Designing a nanobody against a BrnT family toxin

The target is a bacterial BrnT family toxin: MRKHGVDFADAATIFDDPLAVTVPDEGTEESRFVTIGSDAQARVLVVVYVWRDVRIRIISARRASRSEWRQYEG

The starting nanobody, numbered sequentially along its chain, is: DVQLVESGGGSVQAGGSLRLSCAASGKTDSMTFYGWFRQAPGKEREGVAAGLVNQPHPYYADSVKGRFTVSLDNAENTVYLQMNSLKPEDTALYYCAAGPPSRSTYVYVDDADYWGQGTQVTVSS

Predicted complex (target, then binder):
């Protein structure tokens, strides 16, 4: 568990958010993705993750900025 | 709890196509992820494709990229695996898996809570 302002175990709950917005992270050769979504505590987070085989590994998680929140709100 | 039932398996000639279905029933609103696995005789079970319910970018194993497409129909609570350009090496028992979100730093589709019984795919040359 990494302590960078957001616990990754809590961050994983954004994948249950039907309103989450996901984009590929084009800056890497690994197939990374960025998801902006609401976690189980109603925080809007930005979560970077990668597929490793049939597993998701969370790389980073943080609270969304104002512009990222706007993307989430649509 | 969620029950998963696969269908659509069968025999096909190499180069052909099949579409597998995985119908989910029960408390399907708790599904966060889904995946397809396969196990050929004498081999270990391997992941084929996986996805997150609310994310449009699934994972594919290198051996099936460009040939297989996984998708979810939320209205029907059904996961599909469209298999095109089939090869004899694709012969295996195919399993559907699904589960709720993990509370760890990983989402483990291969350690899913719900699994189907499997459907046989046989590709002849």
């Amino acid at each position: 568990m990494r302590k960078h302002g957001v616990d990754f175990a809590d961050a994983a709950t954004i994948f249950d958010d039907p309103l989450a917005v996901t984009v590929p992270d084009e800056g890497t050769e690994e197939s990374r993705f960025v998801t902006i979504g609401s976690d189980a505590q109603a925080r809007v987070l930005v979560v970077v993750y990668v597929w490793r085989d049939v597993r998701i590994r969370i790389i980073s998680a943080r609270r969304a900025s104002r512009s990222e929140w706007r993307q989430y709100e649509g | 709890d969620v029950q998963l039932v696969e269908s659509g398996g069968g025999s096909v000639q190499a180069g052909g196509s099949l579409r597998l279905s995985c119908a989910a029933s029960g408390k399907t609103d708790s599904m966060t992820f889904y995946g397809w696995f396969r196990q050929a005789p004498g081999k270990e079970r391997e992941g084929v494709a996986a996805g997150l319910v609310n994310q449009p970018h699934p994972y594919y194993a290198d051996s099936v990229k460009g040939r297989f497409t996984v998708s979810l129909d939320n209205a029907e609570n059904t996961v599909y695996l469209q298999m095109n350009s089939l090869k004899p090496e694709d012969t295996a028992l195919y399993y559907c898996a699904a589960g709720p979100p993990s509370r760890s730093t990983y989402v483990y589709v291969d350690d899913a809570d719900y699994w189907g019984q499997g459907t046989q795919v046989t590709v002849s040359s």

All structures and binding changes here are computed predictions, not measurements.

1. What do p.His57Tyr, p.Tyr106Glu, p.Val109Leu and p.Asp111Lys do to the nanobody? Predicted binding is essentially unchanged. In CDR2, Tyr57 keeps the histidine's contacts and adds target Val23. In CDR3, Glu106 forms a salt bridge with target Arg57, Leu109 holds target Val54 as valine does, and Lys111 finds no lasting partner. The starting design remains the reference, the best so far.

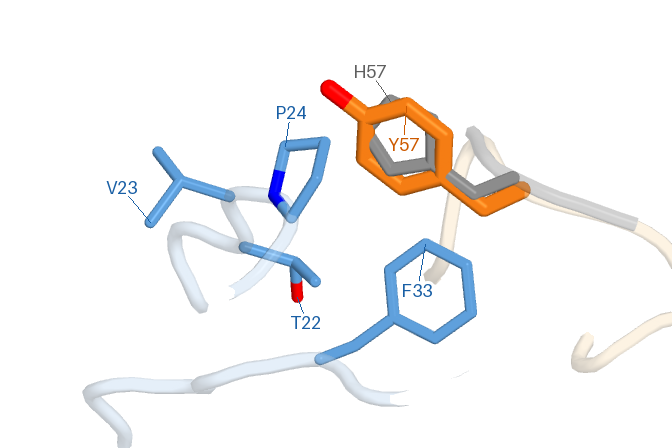
The p.His57Tyr change, old side chain gray and new orange, with target Thr22, Val23, Pro24 and Phe33 in blue. The close-ups each come from a single predicted structure, whose polar contacts are dashed; the discussion ignores those that don't recur across predictions.

2. How do p.Leu52Met, p.Asn54Thr, p.Tyr59Lys and p.Val107Asp fare? They bring a large predicted loss. In the reference, binder Leu52 lies against target Phe15, Trp51 and Ile56, and binder Tyr59 against target Trp51, Asp53 and Val54. New charges may suit this mostly hydrophobic surface poorly, but the variant cannot be placed reliably, so the cause is uncertain.

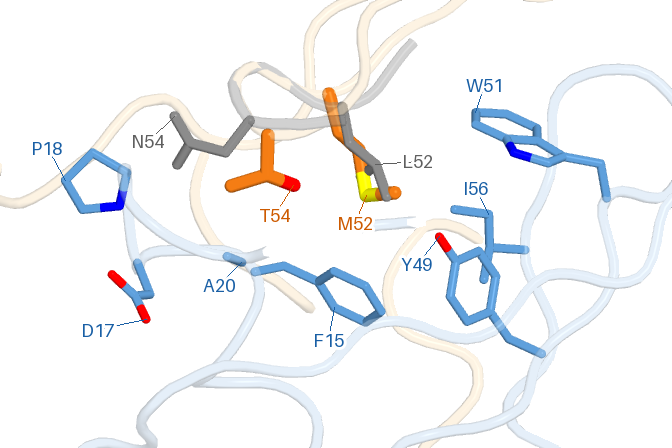
The p.Leu52Met and p.Asn54Thr changes with target Phe15, Asp17, Pro18, Trp51 and Ile56.

3. What about p.Tyr108Arg alone? The result is a predicted gain, and this variant becomes the reference. Both side chains rest against target Arg55 from CDR3. Arginine also brings like charges close together, which is normally unfavorable, so the contacts do not explain the gain.

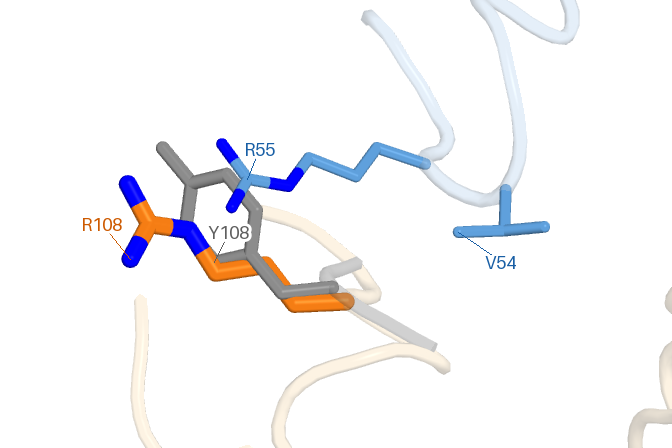
The p.Tyr108Arg change with target Val54 and Arg55.

4. What follows from p.Asn54His, p.Pro101Lys and p.Thr105Ala? A predicted gain follows, and all three enter the reference. In CDR2, His54 trades a hydrogen bond to the target's Phe15 backbone for contact with its Asp16. In CDR3, Lys101 replaces proline's packing against target Asp16 with a salt bridge and reaches target Thr13. Binder Ala105 meets target Ala9, and binder Tyr106 settles against target Phe8 and Ala9. A closer fit to this helical region may help, though no change is isolated.

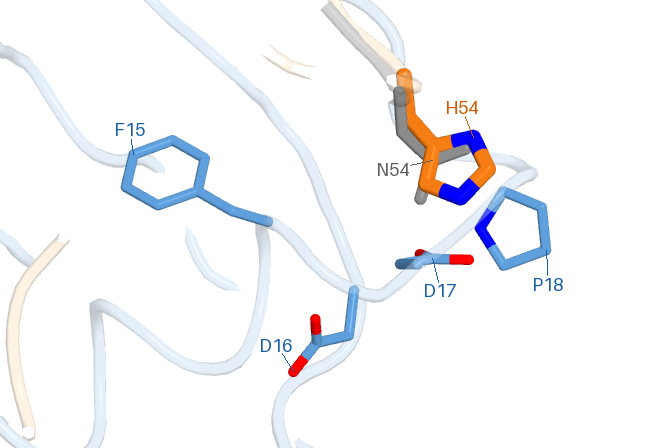
The p.Asn54His change with target Phe15, Asp16, Asp17 and Pro18.

5. What does p.Tyr106Glu do by itself? Predicted binding stays level, and the reference keeps tyrosine. The binder gives up the ring's contact with target Phe8 and Ala9 for a salt bridge to target Arg55, while its Ala105 takes up contact with that phenylalanine. The exchange may roughly balance.

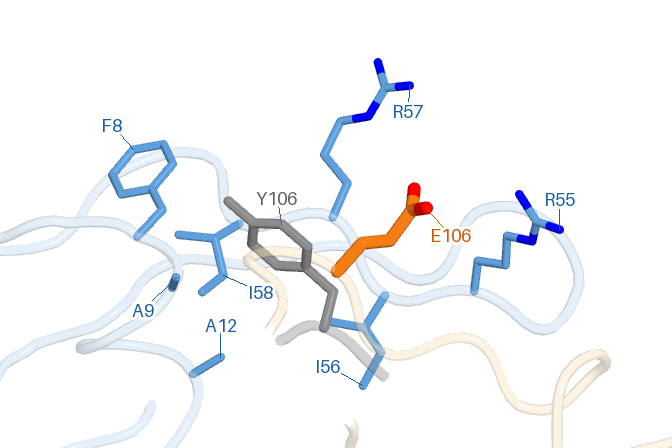
The p.Tyr106Glu change with target Phe8, Ala9, Arg55 and Arg57.

6. How does a variant with p.Gln55Ser, p.Ala105Ser, p.Arg108Tyr and p.Val109Phe compare? It shows a predicted loss. The binder's shorter Ser55 loses the hydrogen bond to target Tyr49, and its Phe109 loses the backbone bond to target Val54, although its Ser105 gains one to target Ile58. Undoing the favorable change of variant 3 probably contributes too.

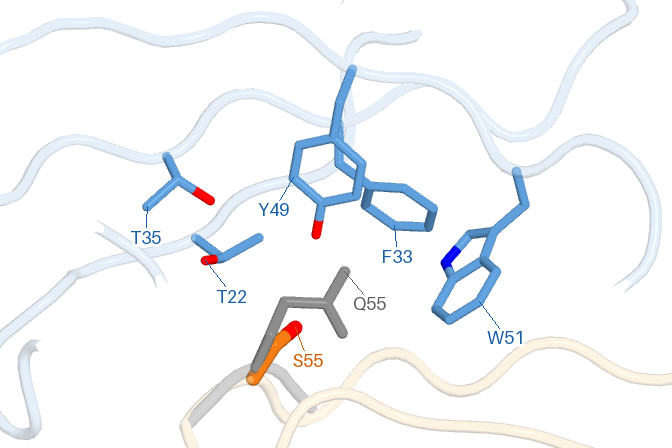
The p.Gln55Ser change with target Thr22, Phe33, Tyr49 and Trp51.

7. What happens with p.Leu52Phe, p.Lys101Asn and p.Val109Asp? There is a large predicted loss. Binder Phe52 keeps leucine's partners, but Asn101 gives up the salt bridge to target Asp16. Binder Asp109 loses valine's packing against target Trp51 and Val54, along with its backbone bond. A carboxylate is plausibly a poor match for that nonpolar patch.

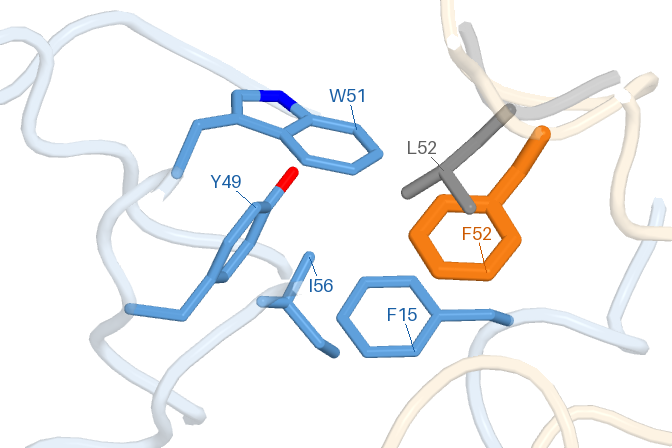
The p.Leu52Phe change with target Phe15, Tyr49, Trp51 and Ile56.

8. Where do p.Ala50Leu, p.Leu52Tyr and p.Asp110Glu lead? They lead to a large predicted loss, with no dependable model of the complex. The reference's Ala50 and Leu52 both sit against target Trp51, and its Asp110 pairs with target Arg55. All three replacements are larger, so crowding is a possible cause.

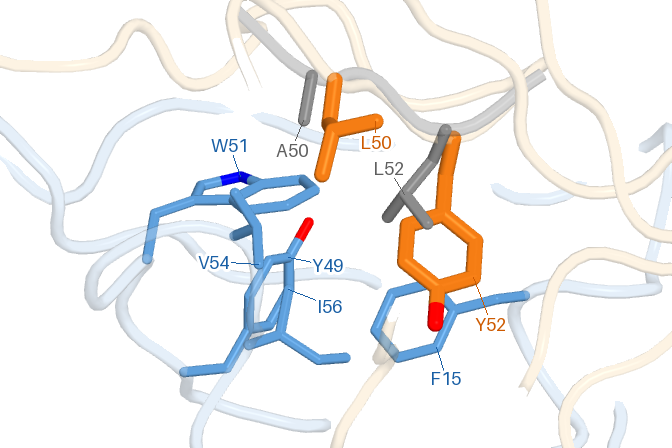
The p.Leu52Tyr and p.Ala50Leu changes with target Phe15, Trp51, Val54 and Ile56.

9. What is the effect of p.Gly51Leu, p.Lys101Gly, p.Val107Arg and p.Arg108Thr? Together they give a predicted loss. Binder Arg107 loses valine's packing and backbone bond with target Ile56, and binder Gly101 holds target Asp16 through a backbone hydrogen bond instead of a salt bridge. The binder's Thr108 and Leu51 only graze target Arg55 and Trp51, respectively. A looser CDR3 may be responsible.

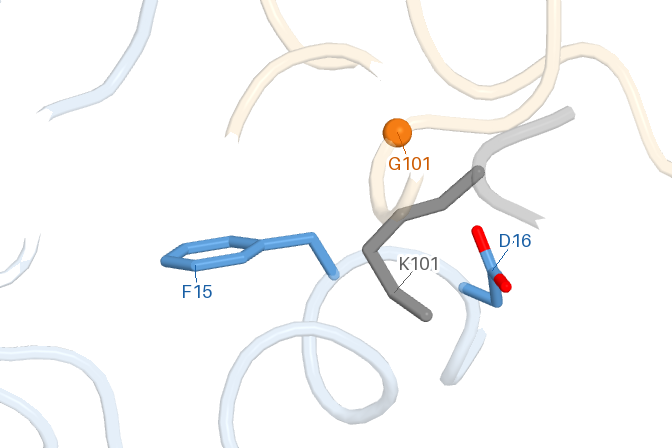
The p.Lys101Gly change with target Phe15 and Asp16, the old binder laid onto the new pose.

10. And p.Tyr106Lys alone? The predicted loss is large. The binder's tyrosine lies against target Phe8 and Ala9, whereas the lysine variant has no trustworthy placement. Since glutamate is tolerated here, losing the ring seems an insufficient explanation. Repulsion from target Arg55 and Arg57 is a likelier one.

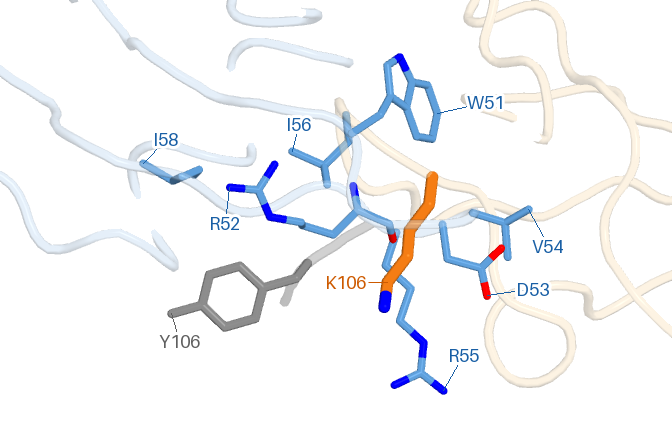
The p.Tyr106Lys variant laid onto the earlier design's pose, with target Trp51 through Ile56 and Ile58.

11. What comes of p.Thr32Phe, p.His57Met and p.Tyr106Arg? A large predicted loss results. In CDR1, Phe32 lacks the hydroxyl that lets threonine bond to target Asp16, while in CDR2, Met57 preserves histidine's contacts. Binder Arg106 leaves target Phe8 and Ala9 and sits near target Arg57. That fits the repulsion suggested by variant 10, though the other changes may share the blame.

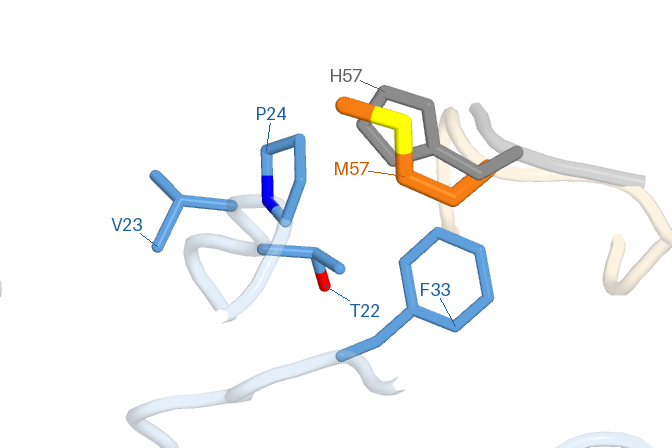
The p.His57Met change with target Thr22, Val23, Pro24 and Phe33.

12. How does p.Arg108Glu perform? It produces a large predicted loss. The glutamate still touches target Arg55 but forms no salt bridge, despite the opposite charge. Elsewhere, binder Lys101 loses target Thr13 and Asp16, and binder Gln55 loses its bond to target Tyr49. The effect may therefore be indirect, through how the loops sit.

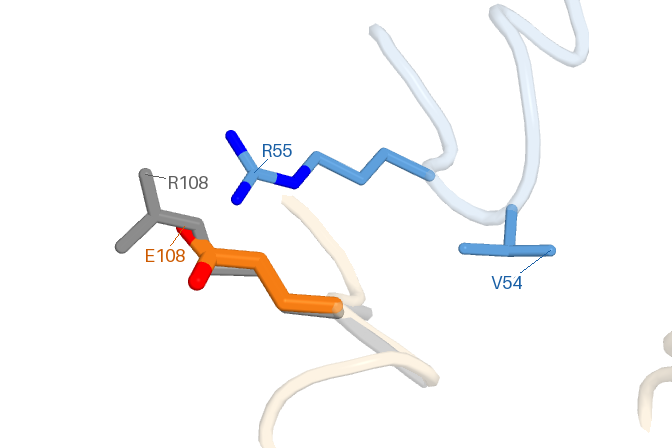
The p.Arg108Glu change with target Val54 and Arg55.

13. What if p.Tyr59Val, p.Tyr106Phe, p.Val107Ile and p.Asp110Gln are combined? The combination gives a large predicted loss and an uncertain binding geometry. Valine cannot supply binder Tyr59's broad ring or its hydrogen bond to target Asp53, and neutral glutamine cannot replace binder Asp110's salt bridge to target Arg55. These may matter more than the two conservative changes.

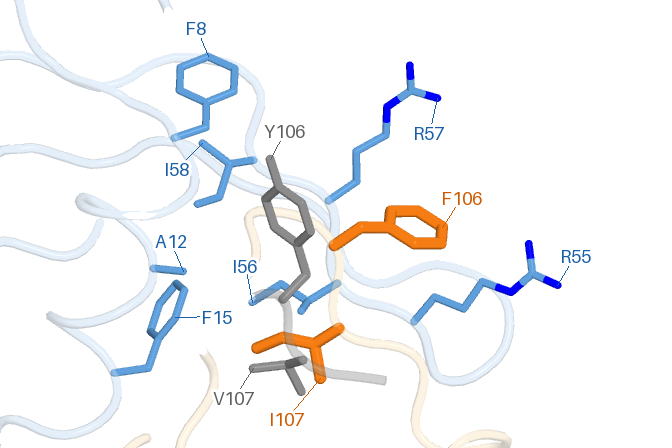
The p.Tyr106Phe and p.Val107Ile changes with target Phe8, Phe15, Arg55 and Ile56.

14. How do p.Gln55Asn, p.Tyr106Glu, p.Val107Ile and p.Asp111Glu fare? They yield a predicted gain and join the reference. Binder Asn55 hydrogen-bonds to target Thr22 as well as Tyr49, and the larger Ile107 reaches target Phe15 while keeping target Ile56. Binder Glu106 and Glu111 each form a new salt bridge with target Arg55, although binder Lys101 loses its own with target Asp16. Since p.Tyr106Glu alone makes little difference, the gain probably needs at least one of its companions.

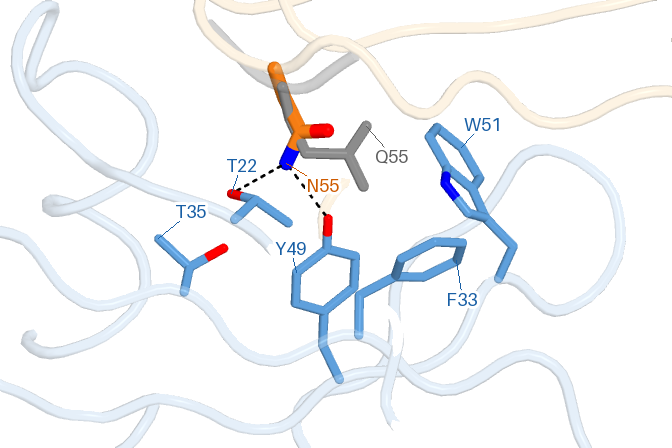
The p.Gln55Asn change with target Thr22, Phe33, Tyr49 and Trp51.

15. What do p.Ser104Gly, p.Ile107Arg and p.Asp110Asn bring? They bring a large predicted loss. Binder Arg107 loses isoleucine's hold on target Phe15 and Ile56, echoing variant 9. Binder Asn110 exchanges the salt bridge to target Arg55 for hydrogen bonds to the target backbone. Binder Ser104 makes little contact to begin with, so the other two changes are likelier causes.

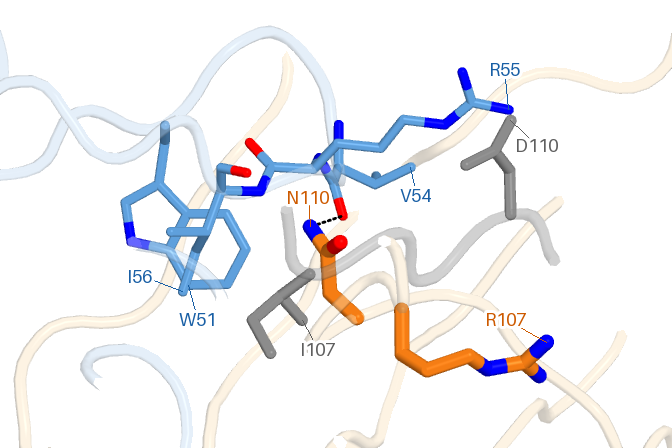
The p.Asp110Asn and p.Ile107Arg changes with target Trp51, Val54, Arg55 and Ile56, the old binder laid onto the new pose.

16. What happens with p.Thr32Ser, p.Ser104Glu, p.Ile107Ser and p.Arg108Asp? The variant suffers a large predicted loss. Binder Ser32 keeps the bond to target Asp16 but loses target Phe15, while binder Ser107 has no stable partner and Glu104 stays peripheral. A new salt bridge from binder Asp108 to target Arg57 apparently cannot offset the lost hydrophobic contact or the removal of arginine.

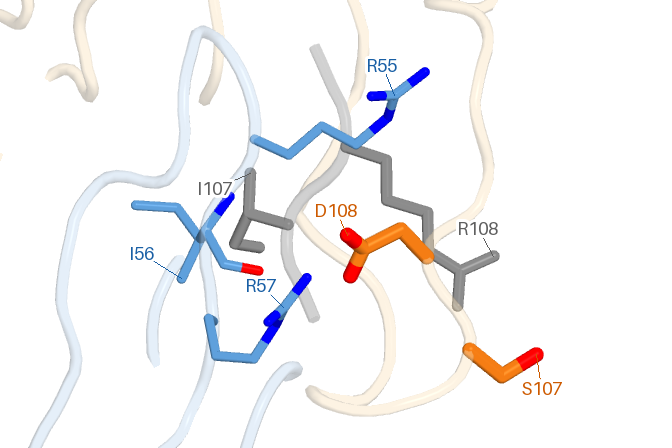
The p.Ile107Ser and p.Arg108Asp changes with target Arg55, Ile56 and Arg57.

17. What does p.Arg103Gly do? It leaves predicted binding about the same, and the reference stands. Either residue at this CDR3 position only brushes target Ala9, which suggests that the side chain adds little to the interface.

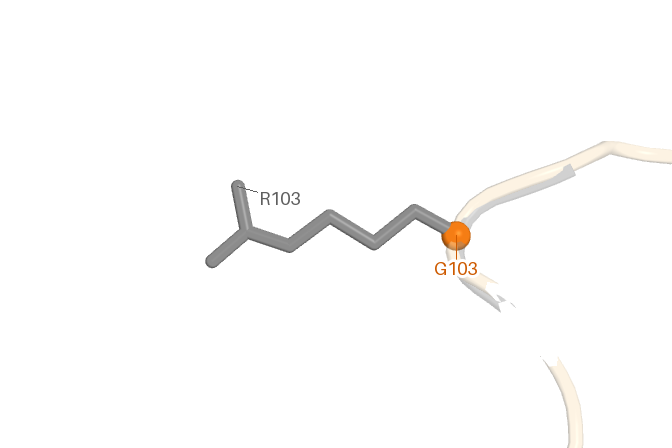
The p.Arg103Gly change, with no target residue near enough to be drawn.

The best design overall is variant 14, a large predicted gain over the start, with a confidently modelled interface. It carries p.Asn54His, p.Gln55Asn, p.Pro101Lys, p.Thr105Ala, p.Tyr106Glu, p.Val107Ile, p.Tyr108Arg and p.Asp111Glu.

Its sequence is: DVQLVESGGGSVQAGGSLRLSCAASGKTDSMTFYGWFRQAPGKEREGVAAGLVHNPHPYYADSVKGRFTVSLDNAENTVYLQMNSLKPEDTALYYCAAGPKSRSAEIRVDEADYWGQGTQVTVSS

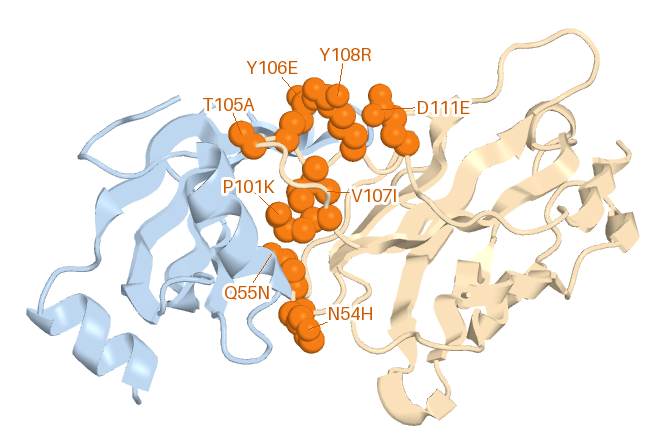
The whole final complex, target pale blue and binder pale orange, with side chains that differ from the start as orange spheres.

The predictions favor a binder that covers the target's hydrophobic Phe15, Trp51, Val54 and Ile56. In CDR3, that means aliphatic residues such as Ile107 and Val109, whose backbones also pair with the target strand. The binder's Thr32, framework Phe37, compact Ala50 and Leu52, and aromatic Tyr59 complete the cover.

Around this core, the favored design sets acidic residues at 106, 110 and 111 against target Arg55, and hydrogen-bonding Asn55 and His57 near target Thr22. Its His54, Lys101 and Ala105 line the target's helical region and adjoining loop. Most of these choices are supported only in combination. Binder Arg108 is favored on its own, despite the neighboring positive charge.

The predictions argue most directly against lysine at binder position 106 and glutamate at 108. Combined changes also caution against arginine at 106, charged or small polar residues at 107, aspartate at 109, extra bulk at 50 and 52, and removing the binder's Tyr59 or the charge of its Asp110.